Student: The target is a bacterial glutaredoxin.

Target sequence: MASVIIYTTNSCPYCKAAKNLLHSKGIPYQEINVEEDQTKRKWLTQVTGQRTVPQIFINDKSIGGFQELSELDQEGKLDGMLV

Starting binder: SERRRRRRLLRQFRKLYRQVKRIARKTKNPEARAELLSVLEQMEDNHGTELKRMSPKRMRRFITITYNIVLDIIQEGGIDAELTLDLAEEEEDD

Predicted starting complex, target first:
């Protein structure tokens, strides 16, 4: 079973868009809110090179944020990553 | 050309940024303001080196995504504001 984790904050419109995309594809995911978790936010920046949310991991691999998720879906690659 | 397409997209990006900033400053809805400020932050993070590395197709996609997100914020927040963007006329040159 593939794992999908999305890291979010409270007032995050791009996070809402990412969750809507995952929901529309019927993809289950775990949401981790990091609004008050400076340690996790720092770790995310170190691992991804990006300060922004959302940050999405599929099978423990960072794929980036909403734009990258949207590109995978548009290219037909997202379903293949979830087998 | 790619350089000309990039310049047009950058102008639209900046136009969108200015509009979002103005709406965020003027709105009395604190939830909508927080979301608009989050959009501005993401636009600012993408403005530097990331926009220079994006293809025109990826630039257009980011701008379109952001435009639609801001429209949703405006509608959900009950904000009386107009948001304009000139991408529909140049969406597909090919």
């Amino acid at each position: 079973m593939a794992s999908v984790i999305i890291y979010t904050t409270n007032s995050c419109p791009y996070c809402k868009a990412a969750k809507n995309l995952l929901h529309s594809k019927g993809i289950p995911y775990q949401e981790i809110n990091v609004e008050e978790d400076q340690t996790k936010r720092k770790w995310l920046t170190q691992v991804t090179g990006q300060r922004t949310v959302p940050q999405i991991f599929i099978n423990d691999k960072s794929i980036g944020g909403f734009q990258e998720l949207s590109e995978l879906d548009q290219e037909g690659k997202l379903d293949g990553m979830l087998v | 050309s790619e350089r000309r397409r990039r310049r047009r997209l950058l102008r639209q990006f900046r136009k969108l940024y200015r509009q979002v900033k103005r709406i965020a400053r003027k709105t009395k809805n604190p939830e909508a303001r927080a979301e608009l400020l989050s959009v501005l932050e993401q636009m600012e993070d993408n403005h530097g080196t990331e926009l220079k590395r994006m293809s025109p197709k990826r630039m257009r996609r980011f701008i379109t995504i952001t435009y639609n997100i801001v429209l949703d914020i405006i509608q959900e927040g009950g904000i009386d504001a107009e948001l304009t963007l000139d991408l529909a006329e140049e969406e597909e040159d090919d």

Tutor: Every structure and binding outcome here comes from computation, not measurement.

Student: The first mutant puts glutamate in place of Val39 and serine in place of Ile65. Val39 rests against the target's Pro13 and Tyr14, and Ile65 against its Tyr14 and Phe66. What happens?

Tutor: It is predicted to bind far worse, with no reliable placement on the target. Those rings probably need nonpolar partners, though neither mutation is tested alone. The starting binder remains the incumbent, the design each mutant is made from and compared with.

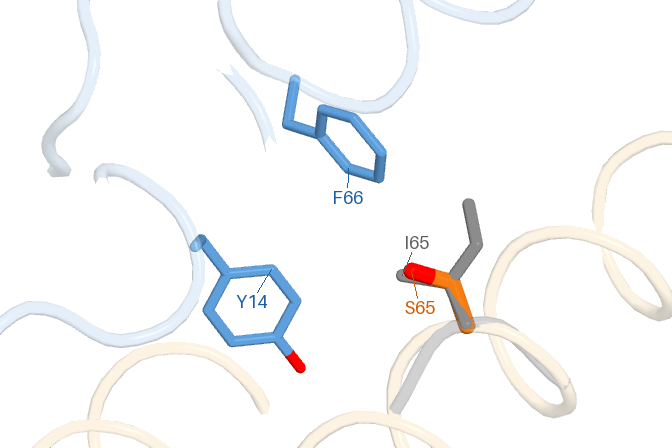
Serine (orange) in place of Ile65 (gray), overlaid on the earlier pose, with target Tyr14 and Phe66 (blue). Each close-up shows one of several predicted models, with close polar atoms joined by dashes; the text counts only contacts that most of the models share.

Student: What about lysine in place of Arg33, which has no lasting contact with the target?

Tutor: Predicted binding is essentially unchanged, so Arg33 stays. Lysine keeps the charge and likewise finds no steady partner.

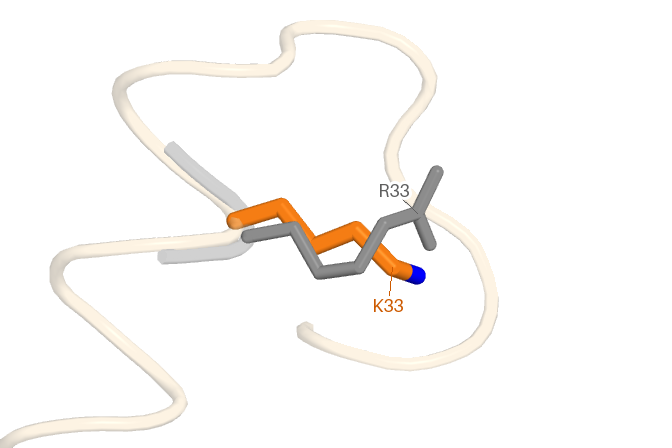
Lysine in place of Arg33, with no target residue near enough to show.

Student: And serine in place of Phe62, which leans on target Gln67 from helix 3?

Tutor: That is a predicted gain, and it becomes the incumbent. Serine hydrogen-bonds to target Gln67, suggesting that a small polar group suits this spot better than a bulky ring.

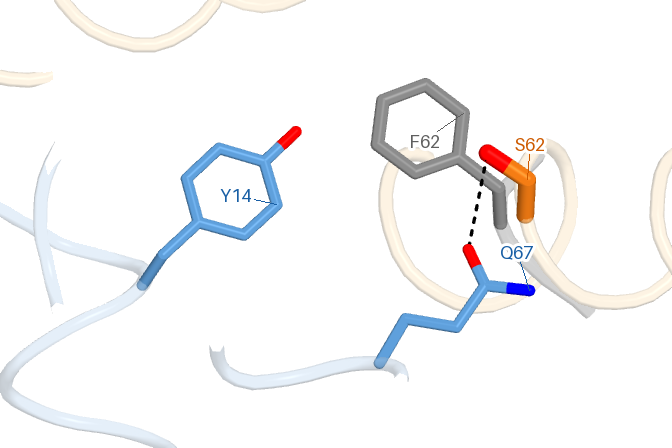
Serine in place of Phe62, with target Tyr14 and Gln67.

Student: Next come lysine in place of Glu35, alanine in place of Ile65 and arginine in place of Glu76. Both glutamates form salt bridges with the target's Lys16. Glu35 also touches its Ser11 and Pro13, and Ile65 its Tyr14, Phe66 and Gln67.

Tutor: The predicted loss is large, and no dependable complex emerges. Positive charges probably repel target Lys16, while alanine offers little surface to the aromatic rings.

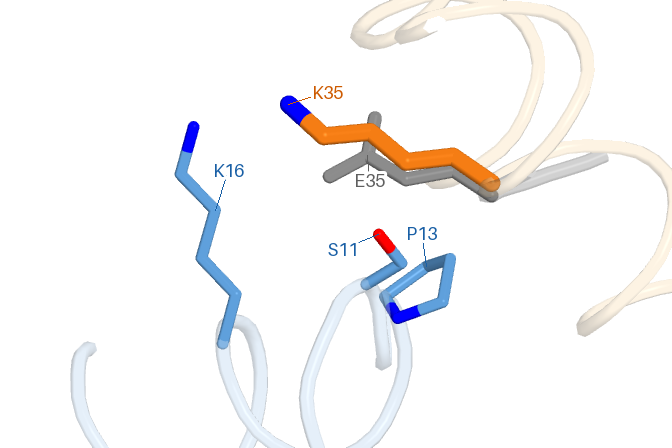
Lysine in place of Glu35, with target Ser11, Pro13 and Lys16.

Student: What of leucine in place of Asp45, alanine in place of Arg58 and arginine in place of Ile69? Asp45 pairs with the target's Arg51 and touches its Thr52. Arg58 pairs with its Glu68 and Glu71, and Ile69 lies against its Pro13, Tyr14 and Ala17.

Tutor: This mutant is predicted to bind much worse, and its position is uncertain. Removing salt bridges and pushing a charge into a nonpolar patch could each contribute.

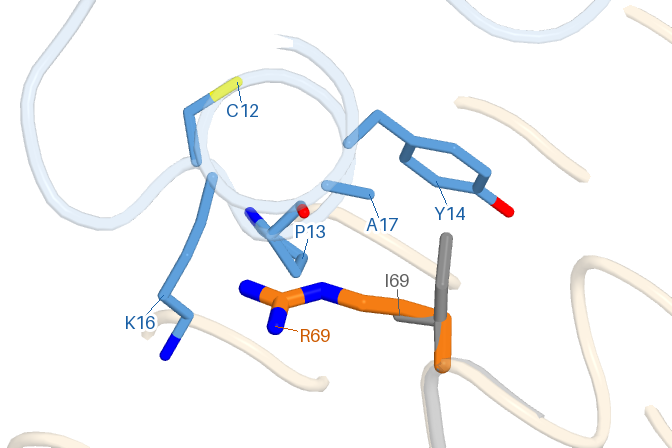
Arginine in place of Ile69, overlaid on the earlier pose, with target Pro13, Tyr14 and Ala17.

Student: Gln42, on binder helix 2, touches the target's Tyr14 and hydrogen-bonds to its Val53 backbone. How does isoleucine in place of Gln42 fare?

Tutor: It gives a predicted loss. Isoleucine contacts target Tyr14 and Thr52, but its side chain cannot hydrogen-bond, and packing apparently does not compensate.

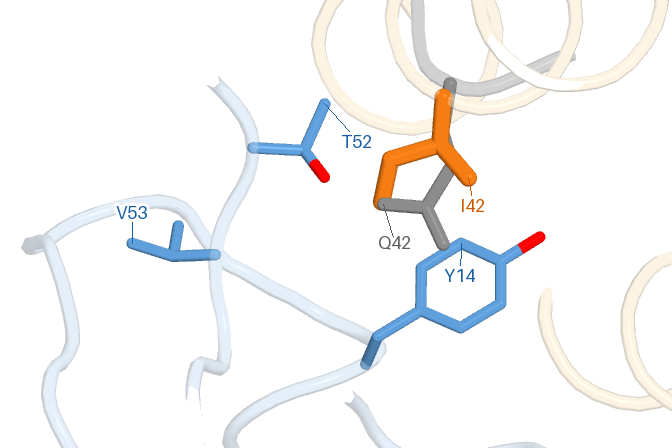
Isoleucine in place of Gln42, with target Tyr14, Thr52 and Val53.

Student: Now take asparagine in place of Ala34, threonine in place of Met54 and asparagine in place of Arg58. Ala34 grazes the target's Ser11, loop residue Met54 brushes its Gln67, and Arg58 pairs with its Glu68 and Glu71.

Tutor: Binding is predicted to worsen. Asn34 still grazes the target and Thr54 has no steady contact. Asn58 keeps a backbone hydrogen bond to target Gln67 but loses the salt bridges, a plausible cause.

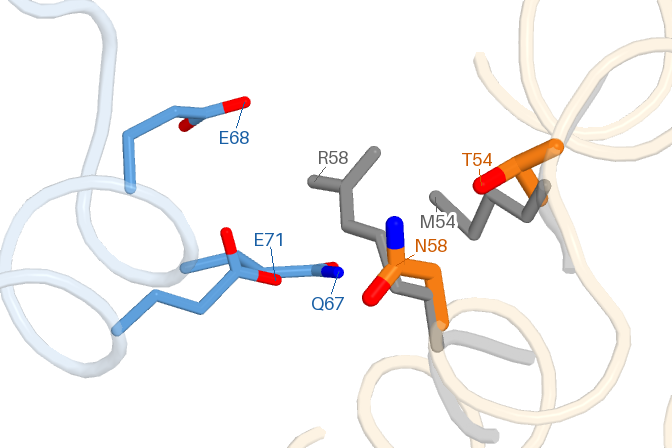
Asparagine in place of Arg58 and threonine in place of Met54, with target Gln67, Glu68 and Glu71.

Student: How about alanine in place of Glu35, glutamine in place of Ser62 and aspartate in place of Glu76? The glutamates pair with the target's Lys16, and the serine bonds to its Gln67.

Tutor: A large predicted loss follows. Asp76 keeps its bridge, but Ala35 only skims target Pro13, and Gln62 touches target Gln67 without the hydrogen bond. Binder Asp45 also loses its bridge to target Arg51. These costs probably add up.

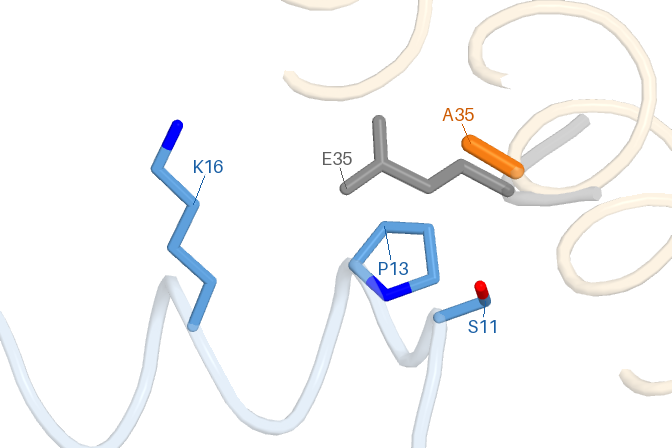
Alanine in place of Glu35, with target Ser11, Pro13 and Lys16.

Student: And just threonine in place of Ser62, the hydrogen-bond partner of target Gln67?

Tutor: It is predicted to bind worse. That bond survives, but those from the binder's Arg58 backbone to target Gln67 and from binder Thr66 to target Tyr14 disappear. The extra methyl may nudge helix 3.

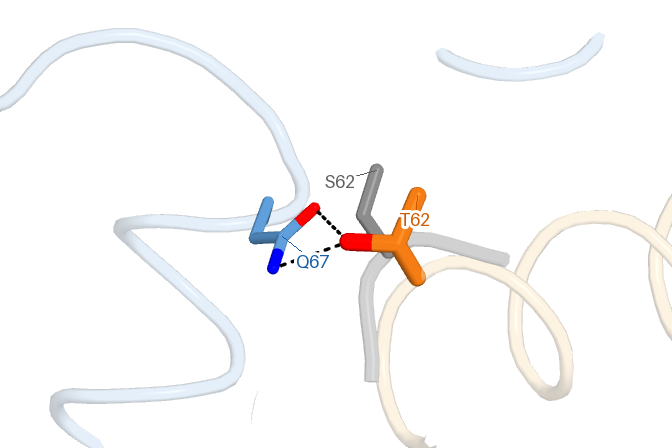
Threonine in place of Ser62, with target Gln67.

Student: Consider glutamine in place of Glu41 and glutamate in place of Asp45. Glu41 just reaches the target's Arg51, while Asp45 pairs with that arginine and touches target Thr52.

Tutor: The prediction is about level, so the incumbent stands. Glu45 reproduces the aspartate's contacts, and although Gln41 has no steady partner, there seems little to lose there.

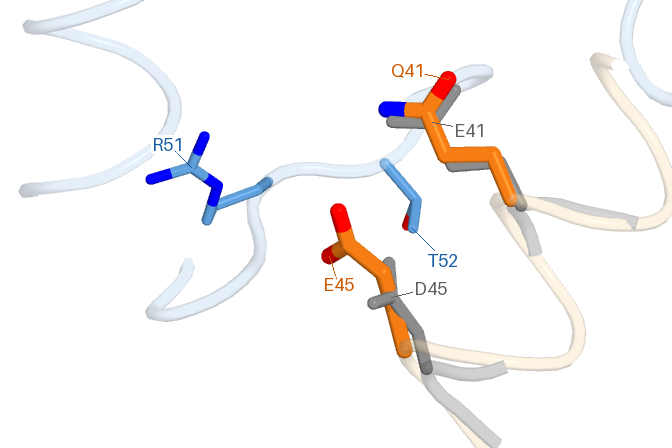
Glutamate in place of Asp45 and glutamine in place of Glu41, with target Arg51 and Thr52.

Student: What if glutamate in place of Asp45 comes with histidine in place of Gln42 and histidine in place of Thr66? The old residues bond to the target's Arg51, Val53 backbone and Tyr14, respectively.

Tutor: This mutant is predicted to bind better, and all three mutations carry forward. Both histidines preserve the hydrogen bonds and lie against target Tyr14. Glu45 trades the salt bridge for hydrogen bonds to the target's Arg51 backbone and Thr52, and touches its Gln50. Binder Ser38 and Glu41 settle against target Pro13 and Thr52, respectively. The fit seems closer, but no single mutation can take the credit.

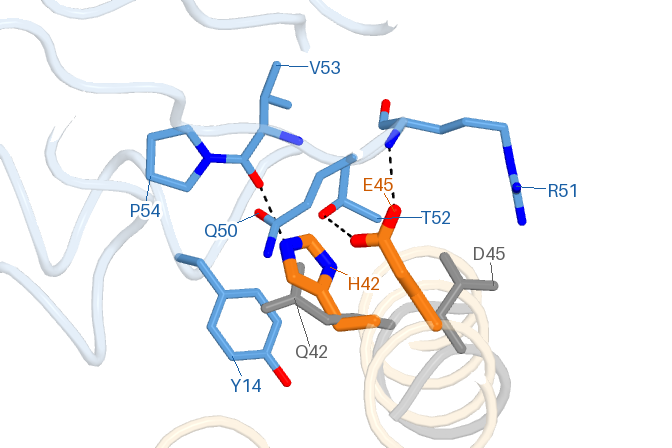
Histidine in place of Gln42 and glutamate in place of Asp45, with target Tyr14 and Gln50 through Pro54.

Student: Next are arginine in place of Glu35, aspartate in place of Glu41 and tyrosine in place of His42. The old residues meet the target's Lys16, Thr52 and Val53 backbone, respectively.

Tutor: Together they bring a predicted loss. Asp41 gains a salt bridge to target Arg51, but Arg35 touches only target Ser11, and Tyr42 packs without the backbone bond. Losing that bond and the bridge to target Lys16 probably outweighs the new pairing.

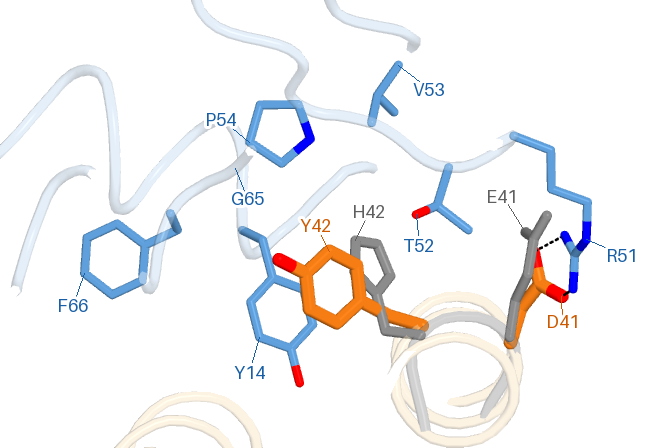
Tyrosine in place of His42 and aspartate in place of Glu41, with target Tyr14, Arg51, Thr52 and Val53.

Student: What about restoring glutamine in place of His42 and phenylalanine in place of Ser62? The current residues bond to the target's Val53 backbone and Gln67.

Tutor: Predicted binding is far worse. Gln42 keeps the backbone bond but leaves target Thr52, and Phe62 contacts target Gln67 without a hydrogen bond. Binder Glu41 and Glu45 also lose contacts along the target's Gln50 to Thr52 loop, suggesting a wider shift.

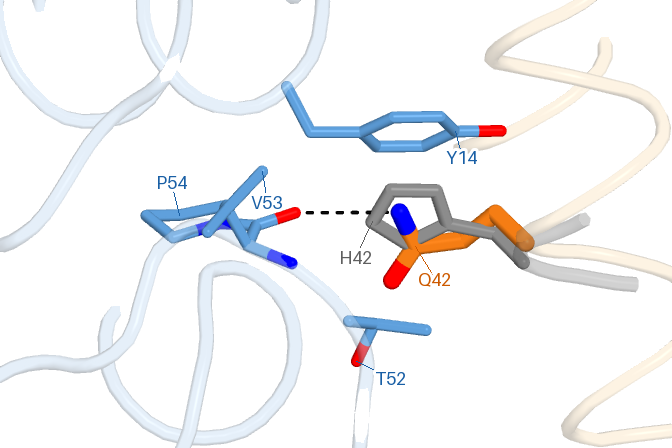
Glutamine in place of His42, with target Tyr14, Thr52, Val53 and Pro54.

Student: And asparagine in place of Ser38 with lysine in place of Glu50? Ser38 touches the target's Pro13, while Glu50 hydrogen-bonds to its Gln50 and sits near its Glu68.

Tutor: The pair yields a predicted gain and joins the incumbent. Asn38 and Lys50 keep the contacts with target Pro13 and Gln50. Lysine may relieve repulsion from target Glu68, though asparagine could contribute too.

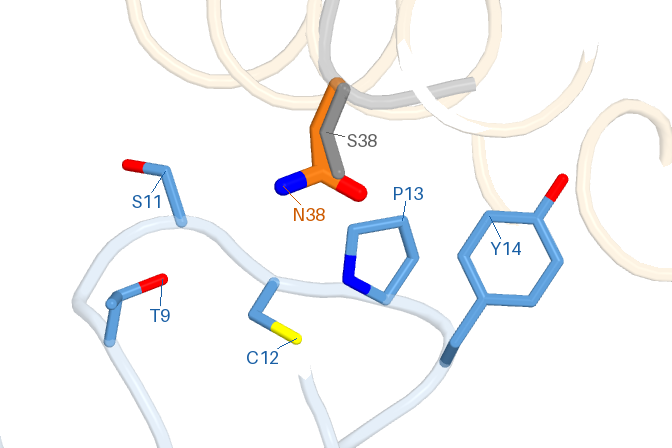
Asparagine in place of Ser38, with target Ser11, Cys12, Pro13 and Tyr14.

Student: How does tryptophan in place of Ile69 do, where isoleucine rests on target Pro13 and Tyr14?

Tutor: It is predicted to bind far worse, with no trustworthy docking arrangement. Tryptophan is hydrophobic too, but probably too bulky for this space.

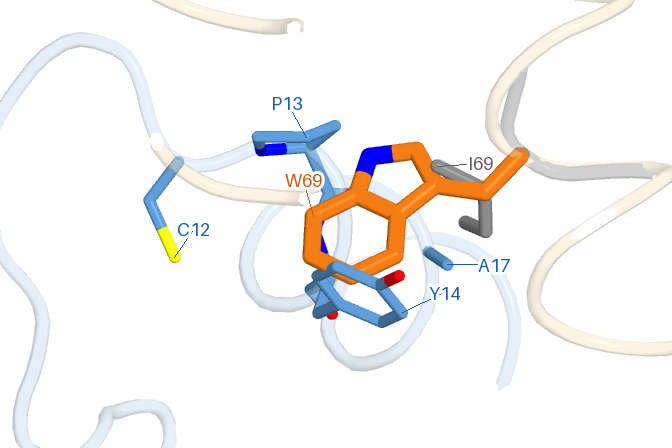
Tryptophan in place of Ile69, overlaid on the earlier pose, with target Cys12, Pro13, Tyr14 and Ala17.

Student: Take asparagine in place of His42, valine in place of Ile69 and histidine in place of Glu82. His42 bonds to the target's Val53 backbone, Ile69 covers its Pro13 and Tyr14, and Glu82, in a binder loop, has no regular partner.

Tutor: The result is a predicted loss. Val69 keeps its neighbours, His82 stays unengaged, and binder Glu31 gains a hydrogen bond to target Ser11. However, Asn42 misses the backbone bond, perhaps for lack of reach, and binder Lys50 loses its bond to target Gln50.

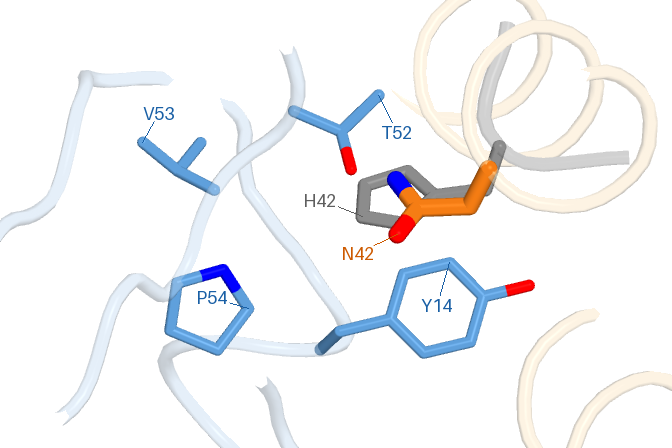
Asparagine in place of His42, with target Tyr14, Thr52, Val53 and Pro54.

Student: What of lysine in place of Glu35, phenylalanine in place of His42 and lysine in place of Glu45? Glu35 pairs with the target's Lys16, and the others hydrogen-bond along its Arg51 to Val53 backbone.

Tutor: The predicted loss is large, leaving no credible bound structure. Phenylalanine cannot make the hydrogen bond, and the lysines probably face repulsion from target Lys16 and Arg51.

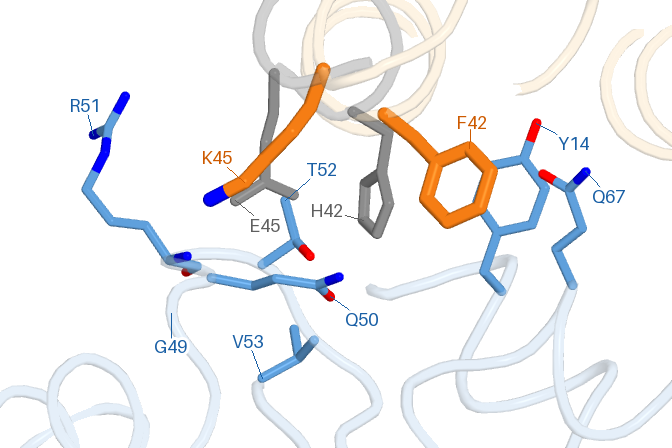
Lysine in place of Glu45 and phenylalanine in place of His42, with target Tyr14, Arg51, Thr52 and Val53.

Student: And glutamine in place of His42 with leucine in place of Ile65? His42 meets the target's Tyr14, Thr52 and Val53, and Ile65 its Tyr14, Phe66 and Gln67.

Tutor: That mutant is predicted to bind worse. Both new residues keep those partners, so their contacts do not explain it. Elsewhere, binder Lys50 loses its bond to target Gln50, and binder Arg61 switches its salt bridge from the target's Glu71 to its Glu75.

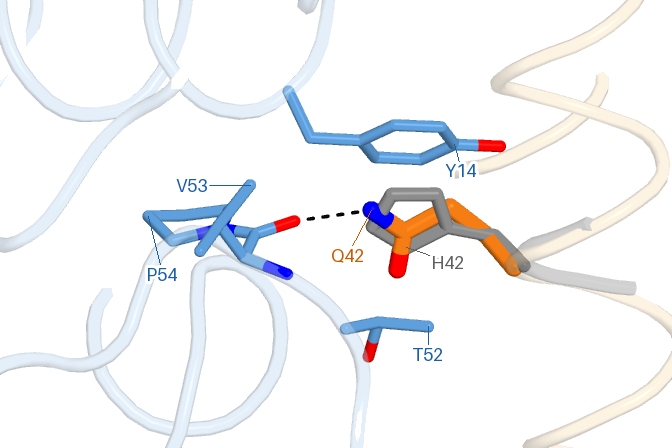
Glutamine in place of His42, beside target Tyr14, Thr52, Val53 and Pro54.

Student: Which design is best overall?

Tutor: The incumbent carrying Asn38, His42, Glu45, Lys50, Ser62 and His66. It is predicted to bind far better than the start, with a confidently modelled interface.

Its sequence: SERRRRRRLLRQFRKLYRQVKRIARKTKNPEARAELLNVLEHMEENHGTKLKRMSPKRMRRSITIHYNIVLDIIQEGGIDAELTLDLAEEEEDD

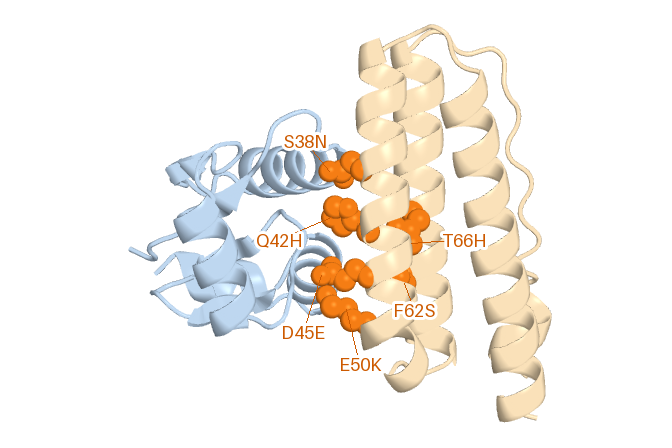
The whole complex, with the target pale blue, the binder pale orange and side chains that differ from the start as orange spheres.

Student: So what does this target want from a binder?

Tutor: The predictions favor medium-sized nonpolar side chains, the binder's Val39, Ile65, Ile69 and Ile73, over the target's Pro13, Tyr14 and Phe66. Around these they favor hydrogen bonds: binder His42 to the target's Val53 backbone, Glu45 to its Arg51 backbone and Thr52, His66 to its Tyr14, and a small Ser62 to its Gln67. They also favor complementary charges, with binder Glu35 and Glu76 facing target Lys16, and binder Arg58, Arg61 and perhaps Lys50 facing the acidic helix that bears target Glu68 and Glu71.

Single mutations argue against tryptophan at binder position 69, isoleucine at 42, and threonine or phenylalanine at 62. Less directly, combined mutations argue against positive charge at 35, 45 or 76, losing the charge at 58, and small or charged residues in the nonpolar patch.